# Variants of a nanobody against a DUF5615 domain-containing protein

Target, a bacterial DUF5615 domain-containing protein: MKLYLDADLSPRIAAALRARGVDTASAHEVGMARASDPEQLAFAAREARCLVTADVRHFRTLGVEAVREQRPHAGIILSSPRFRGAIGAIVGALARVAPRYPGGLGEYDVIYLTREPAR

Starting nanobody, numbered sequentially along the chain: QVQLQESGGGLVQPGGSLRLSCAASGFTVSDYDMSWVRQAPGEGREWVSYIIGGDGTTHYADSVKGRFTIARDNVKNTLYLLMDSLKSDDTAVYYCARVRDPDEVGGEVVPLFVWGQGTQVTVSS

In silico complex, binder last:
Amino acid sequence: MKLYLDADLSPRIAAALRARGVDTASAHEVGMARASDPEQLAFAAREARCLVTADVRHFRTLGVEAVREQRPHAGIILSSPRFRGAIGAIVGALARVAPRYPGGLGEYDVIYLTREPAR
Amino acid sequence: QVQLQESGGGLVQPGGSLRLSCAASGFTVSDYDMSWVRQAPGEGREWVSYIIGGDGTTHYADSVKGRFTIARDNVKNTLYLLMDSLKSDDTAVYYCARVRDPDEVGGEVVPLFVWGQGTQVTVSS
């Protein structure tokens, strides 16, 4: 799974994930930090990257709209508010999830990433 | 807990009609965004129809527009897909889906959509 971090996530997360062998880009690193949420999603889709965001409400809405408008994407990961400020925890969670989806998410797939006990 | 049970699929001739049902339990159908999704063998999922919770605004894929109708029955707590003018291209497993609340989480990864088991529709000449 290749990842694209939305502008509301620290680029330090992208660097830490790359150090763990997860192909990750950040909106801050590619000059997209001021792009709109739809532009972020479209860029991630063109790069075949699953978008990761802490803006659960807006990107959940975009995920639902993508279905209604038949606009496929490369997947969306909604990061739980419980990860706020916990860079190590979100890096660990994404490093565990990425190998489980080597081909990425489906064209309309949206998942919540939670901080509940992992198995 | 939240459950979705699809039924009403079957074998039908081209030009025929079917009504799919999705019996819901654990929630009120009219409170949630609901949809029908189909998957033909060897293909990805195709979103067919969507109904917005509350006001009931509907959306359809271009491939089914004018032929399919999404509806809900609040008394029976059931979502319907009324399918008319069926074509061989409509052959698929049809799934009912509900948008999950953020607080309906268990485990590390939770999909946005809650799915039923599916019902097979076969349109055969």

All structures and binding effects described here were predicted by a model, and none was measured at the bench.

## 1. F113→E

The F113→E variant came out far behind the starting design in the prediction. F113, in the binder's CDR3, had only grazed target V67, yet with glutamate there the nanobody could not be placed reliably. So slight a contact hardly explained the loss; perhaps the ring supported the loop in a way a charged side chain could not. The starting design remained the template.

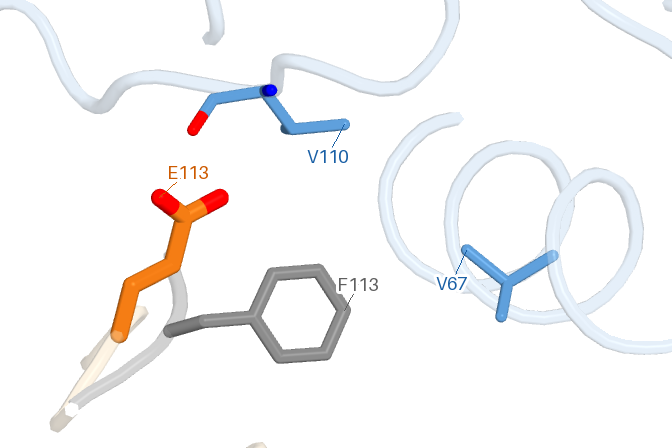
F113→E laid onto the earlier pose near target V67 and V110, with the old side chain gray, the new one orange and target residues blue. The close-ups each come from a single predicted structure, whose polar contacts are dashed; the text goes by what most predictions agree on, which may be fewer bonds.

## 2. G106→E

G106→E ranked higher and became the template. Neither residue at this CDR3 position made a persistent contact with the target, and binder E108 lost one of its hydrogen bonds to target T114. The contacts therefore did not account for the gain.

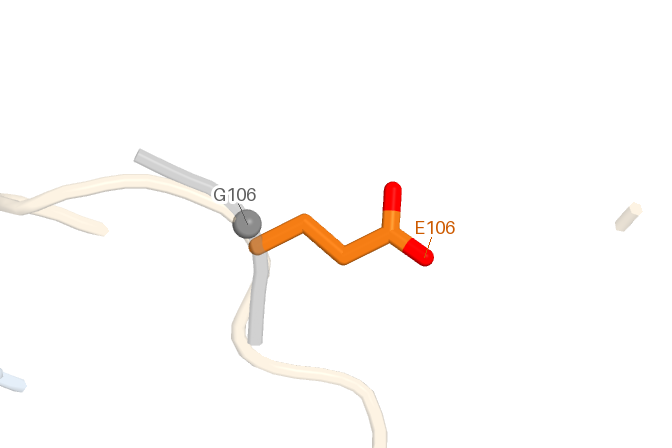
G106→E, with no target residue near enough to be drawn.

## 3. V99→L/P111→G

The CDR3 pair V99→L/P111→G was predicted to be advantageous, and both mutations were carried forward. Valine had rested against target V64, whereas the longer leucine reached both V64 and R60 on that helical surface. Binder P102 also came to lie against R60. Position 111 only skimmed target V110, I111 and Y112, before and after. Fuller packing by leucine was the likelier cause, though this variant alone could not separate the two mutations.

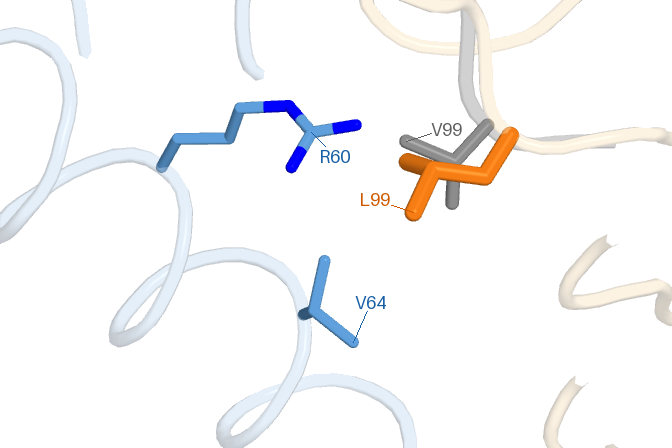
V99→L beside target R60 and V64.

## 4. V109→S

With V109→S, the design ranked lower than the template. The CDR3 valine had sat against I111 on a target strand, while serine only brushed target R100, Y101, I111 and Y112. Next door, binder E108 gained contact with target P117 but lost its salt bridge to R96 and its main-chain pairing with T114. The valine probably served as a hydrophobic anchor that also held its neighbour in place.

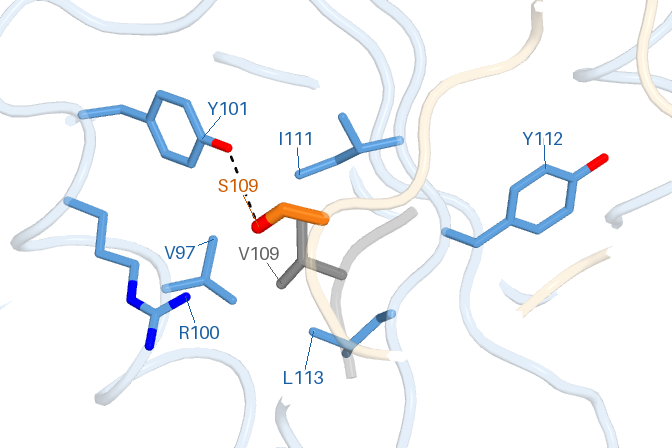
V109→S among target V97, R100, Y101, I111, Y112 and L113.

## 5. D101→F/L112→Y

D101→F/L112→Y, both in CDR3, was far inferior by the score. Phenylalanine lay against target R60 and V64, where aspartate had scarcely reached R60. Tyrosine kept leucine's packing and backbone pairing with target V110 but gave up R60 and Y112. The pose shifted, and binder L99, R100 and P102 all lost their hold on R60. The added bulk may have crowded the loop out of position, but neither ring could be blamed individually.

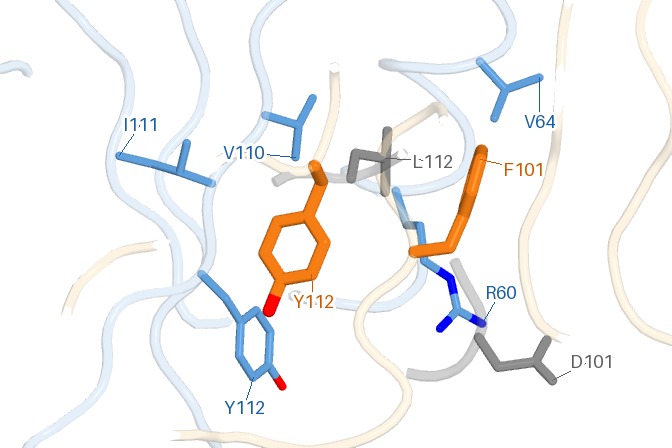
D101→F/L112→Y with target R60, V64, V110, I111 and Y112.

## 6. D101→T

D101→T was predicted to be tolerated, ranking about level with the template, which was retained. Threonine stayed at the fringe of target R60, as aspartate had, although binder P102 lost its contact with that arginine. The negative charge at binder position 101 apparently contributed little, despite the positive charge nearby.

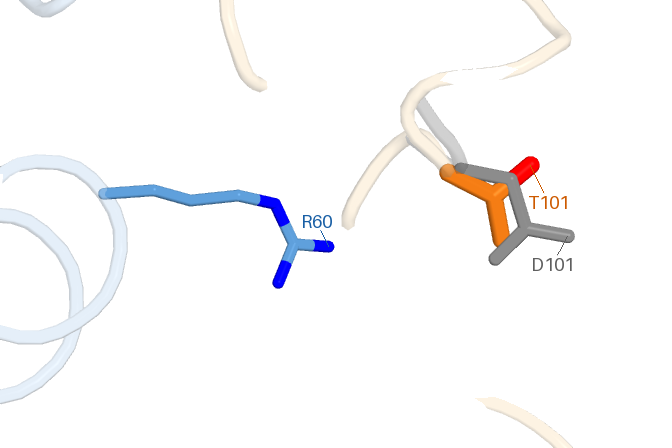
D101→T next to target R60.

## 7. V105→Y

The prediction put V105→Y behind the template. This CDR3 valine had leaned on target Y112, and tyrosine kept that contact while adding T114. Touching more of the target brought no benefit, and the contacts left the decline unexplained.

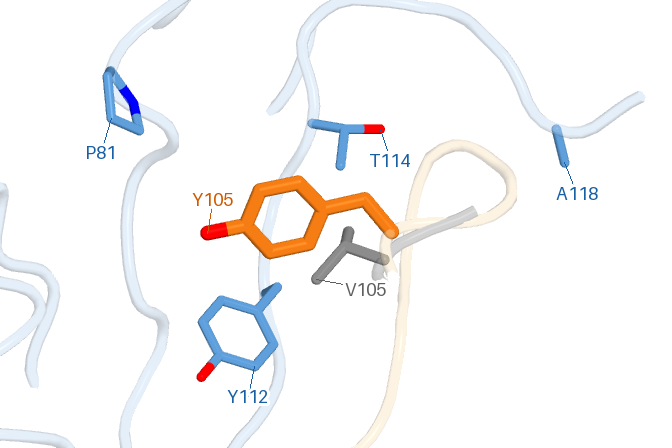
V105→Y with target P81, Y112, T114 and A118.

## 8. P102→S/V109→E

P102→S/V109→E ranked lower and was not kept. In CDR3, proline's packing against target R60 gave way to glancing serine contacts with R60 and Y112. Glutamate left valine's partner, target I111, and lay against target V97, R100 and Y101, with a salt bridge to R100 and a hydrogen bond to Y101. These polar bonds seemingly did not repay the lost packing. That agreed with V109→S, although removing the proline may also have mattered.

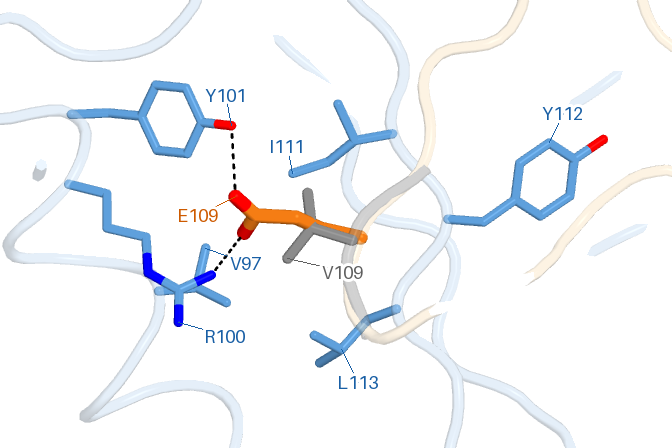
V109→E among target V97, R100, Y101, I111, Y112 and L113.

## 9. H59→Y

H59→Y, in CDR2, came out about even, so the template stayed as it was. Histidine and tyrosine both rested against target R68. Either flat ring can lie along an arginine side chain, which plausibly made the exchange neutral.

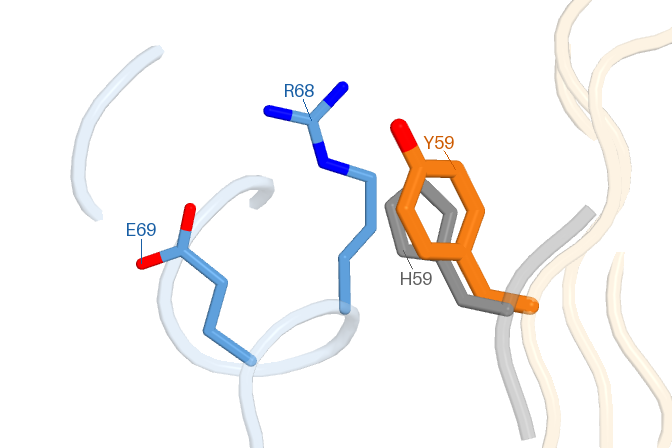
H59→Y beside target R68 and E69.

## 10. G111→P

Restoring the starting residue with G111→P came out ahead in the prediction and gave a new template. Contacts with target V110, I111 and Y112 remained marginal and offered no explanation. Proline may have stiffened CDR3 between binder V110 and L112, both of which paired with the target strand. The design now differed from variant 2 only by V99→L, so the gain in variant 3 could be assigned to the leucine.

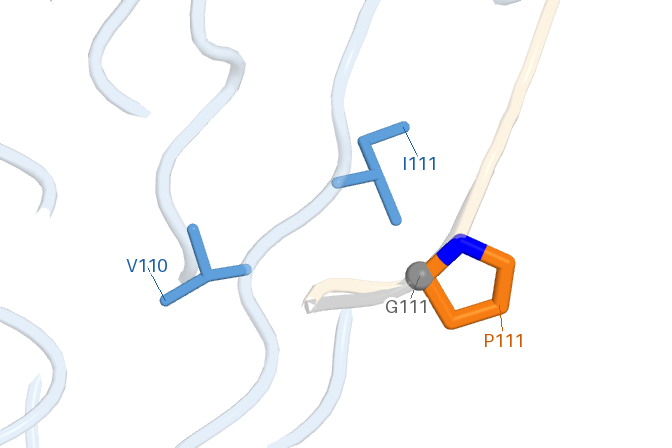
G111→P alongside target V110 and I111.

## 11. R100→Q

R100→Q in the binder's CDR3 was predicted to be damaging. A backbone hydrogen bond with target R60 disappeared, and glutamine only grazed R60 and Y112. Binder P102 moved from target R60 to Y112, while binder I52 and V105 lost target R68 and Y112, respectively. New hydrogen bonds from binder W47 to target Q70 and from binder E108 to target T114 did not compensate. Such scattered changes suggested that the arginine helped seat the whole loop.

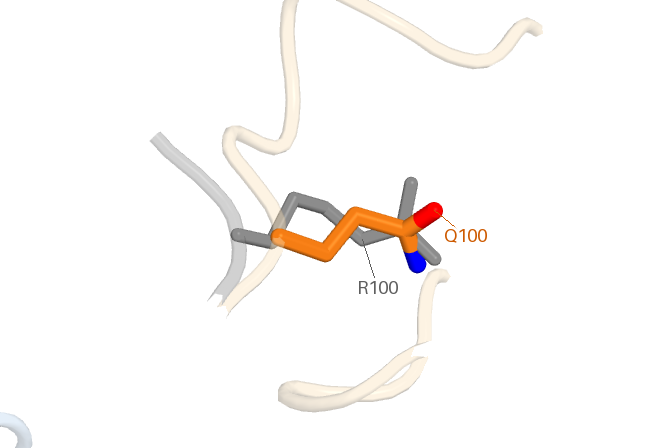
Binder R100→Q, with no target residue close enough to be shown.

## 12. H59→E/G107→N

H59→E/G107→N ranked far below the template. The CDR2 glutamate stayed against target R68 and added a salt bridge to it. In CDR3, asparagine lost glycine's backbone hydrogen bond to target T114 and only skirted T114 and E116, while binder V105 picked up contact with T114. Losing glycine's backbone freedom was a plausible cost, but so was losing the ring at position 59. The new charge pair did not rescue the combination.

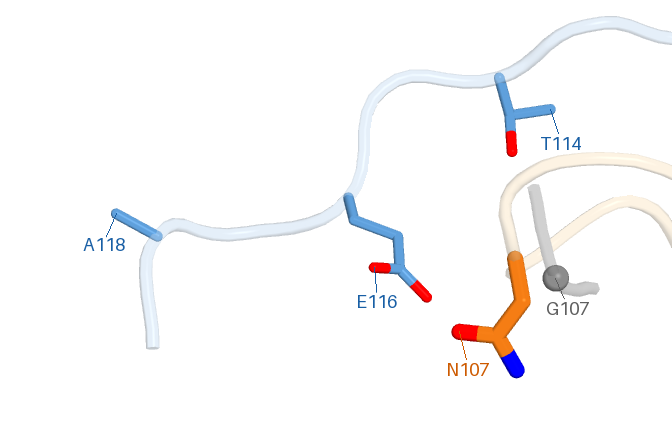
G107→N near target T114, E116 and A118.

## 13. V105→Y

V105→Y, now on the template carrying P111, was again inferior by the score. Tyrosine kept the contact with target Y112 and hydrogen-bonded to R60, but binder G107 lost its bond to target T114, and binder L112 came away from Y112. The contacts differed from those of variant 7, so the shared lesson seemed to be that a compact side chain suited this position better than a large ring.

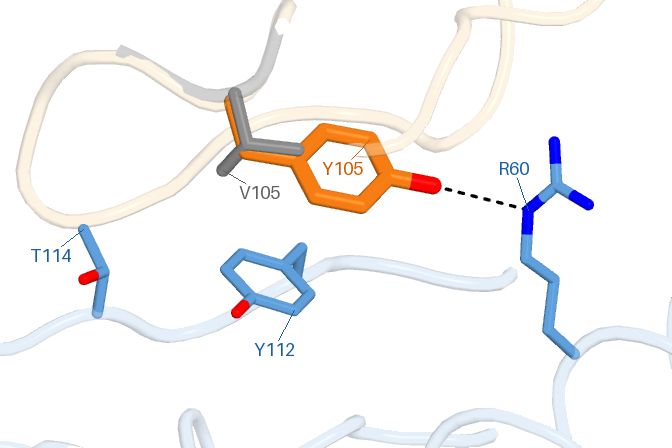
V105→Y with target R60, Y112 and T114.

## 14. G107→F

G107→F fell far behind in the prediction. The backbone hydrogen bond to target T114 survived, so the contacts gave no reason for the drop. Together with variant 12, the result suggested that CDR3 needed a backbone conformation or a close fit here that favored glycine.

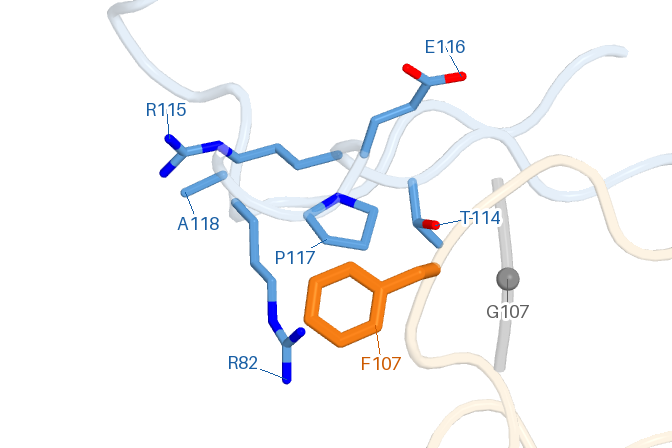
G107→F amid target R82, T114, R115, E116, P117 and A118.

## 15. I52→W/E108→K

I52→W/E108→K was predicted to be severely damaging. In CDR2, tryptophan met target R68 just as isoleucine had. In CDR3, lysine lost both the salt bridge to target R96 and the main-chain pairing with T114, leaving only faint contact with Y112 and T114. Reversing the charge beside an arginine was the more obvious suspect, although a cost from the bulky tryptophan could not be excluded.

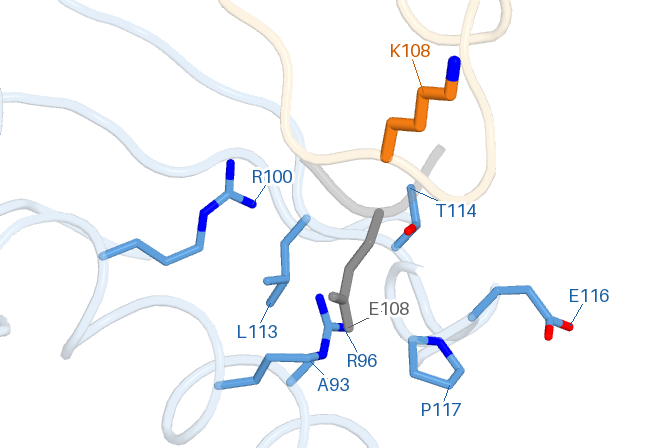
E108→K with target residues including R96, R100 and T114.

## 16. R100→K/E108→G

The CDR3 double mutation R100→K/E108→G ranked much lower. Lysine preserved the backbone hydrogen bond with target R60, though binder P102 slipped off that residue. Glycine kept the main-chain pairing with target T114 and added a further hydrogen bond there, but could form no salt bridge to R96. That loss was shared with variant 15 and pointed to the value of the acidic side chain, although neither variant isolated it.

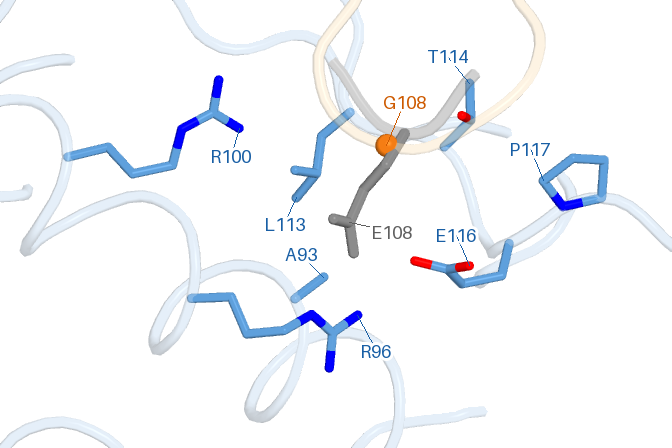
E108→G with target residues including R96, R100 and T114.

## 17. Y50→E/L99→D

Y50→E/L99→D came out far behind, leaving the template unchanged. Y50 in CDR2 had covered target V67 and R68, and L99 in CDR3 had covered R60 and V64. With both made acidic, the model found no dependable arrangement of the complex. Despite its arginines, this helical surface probably called for nonpolar packing over its valines, though each mutation's share was unknown.

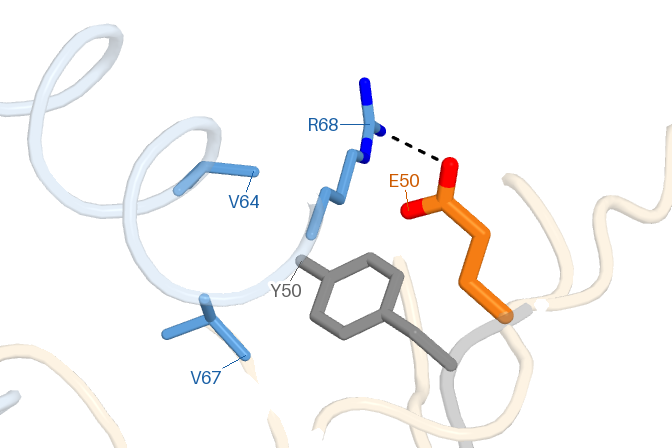
Y50→E with target V64, V67 and R68.

## The best design and what the target favored

The best design overall was variant 10: QVQLQESGGGLVQPGGSLRLSCAASGFTVSDYDMSWVRQAPGEGREWVSYIIGGDGTTHYADSVKGRFTIARDNVKNTLYLLMDSLKSDDTAVYYCARLRDPDEVEGEVVPLFVWGQGTQVTVSS

It differed from the start by V99→L/G106→E, ranked far higher, and had a confidently predicted interface.

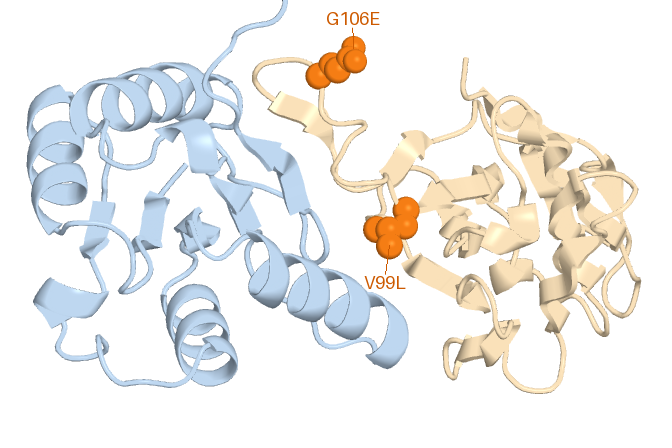
The final complex, with the target pale blue, the binder pale orange and the side chains that differ from the start as orange spheres.

Along the target's strand, the predictions favored a CDR3 that paired backbone to backbone, with binder E108, V110 and L112 meeting target T114, Y112 and V110, respectively. In that stretch of the binder they preferred a compact valine at 105, glycine at 107, a hydrophobic residue at 109 against target I111, and proline at 111. An acid at 108 facing target R96 and leucine at 112 also appeared important, on the evidence of double mutations only. Glutamate outranked glycine at 106 without any lasting contact.

On the target's helical surface, the predictions favored nonpolar and aromatic cover. Binder L99 spanned target R60 and V64, while binder W47, Y50, I52 and H59 gathered around target V67 and R68. Arginine was preferred to glutamine at binder position 100, where it joined P102 in holding target R60. H59→Y and D101→T were tolerated.

The predictions argued against polar replacements for binder V109 or F113, a large ring at 105 and a side chain at 107. They also disfavored paired rings at 101 and 112, and paired acids at 50 and 99. New salt bridges did not lift variants that also gave up existing packing or backbone bonds.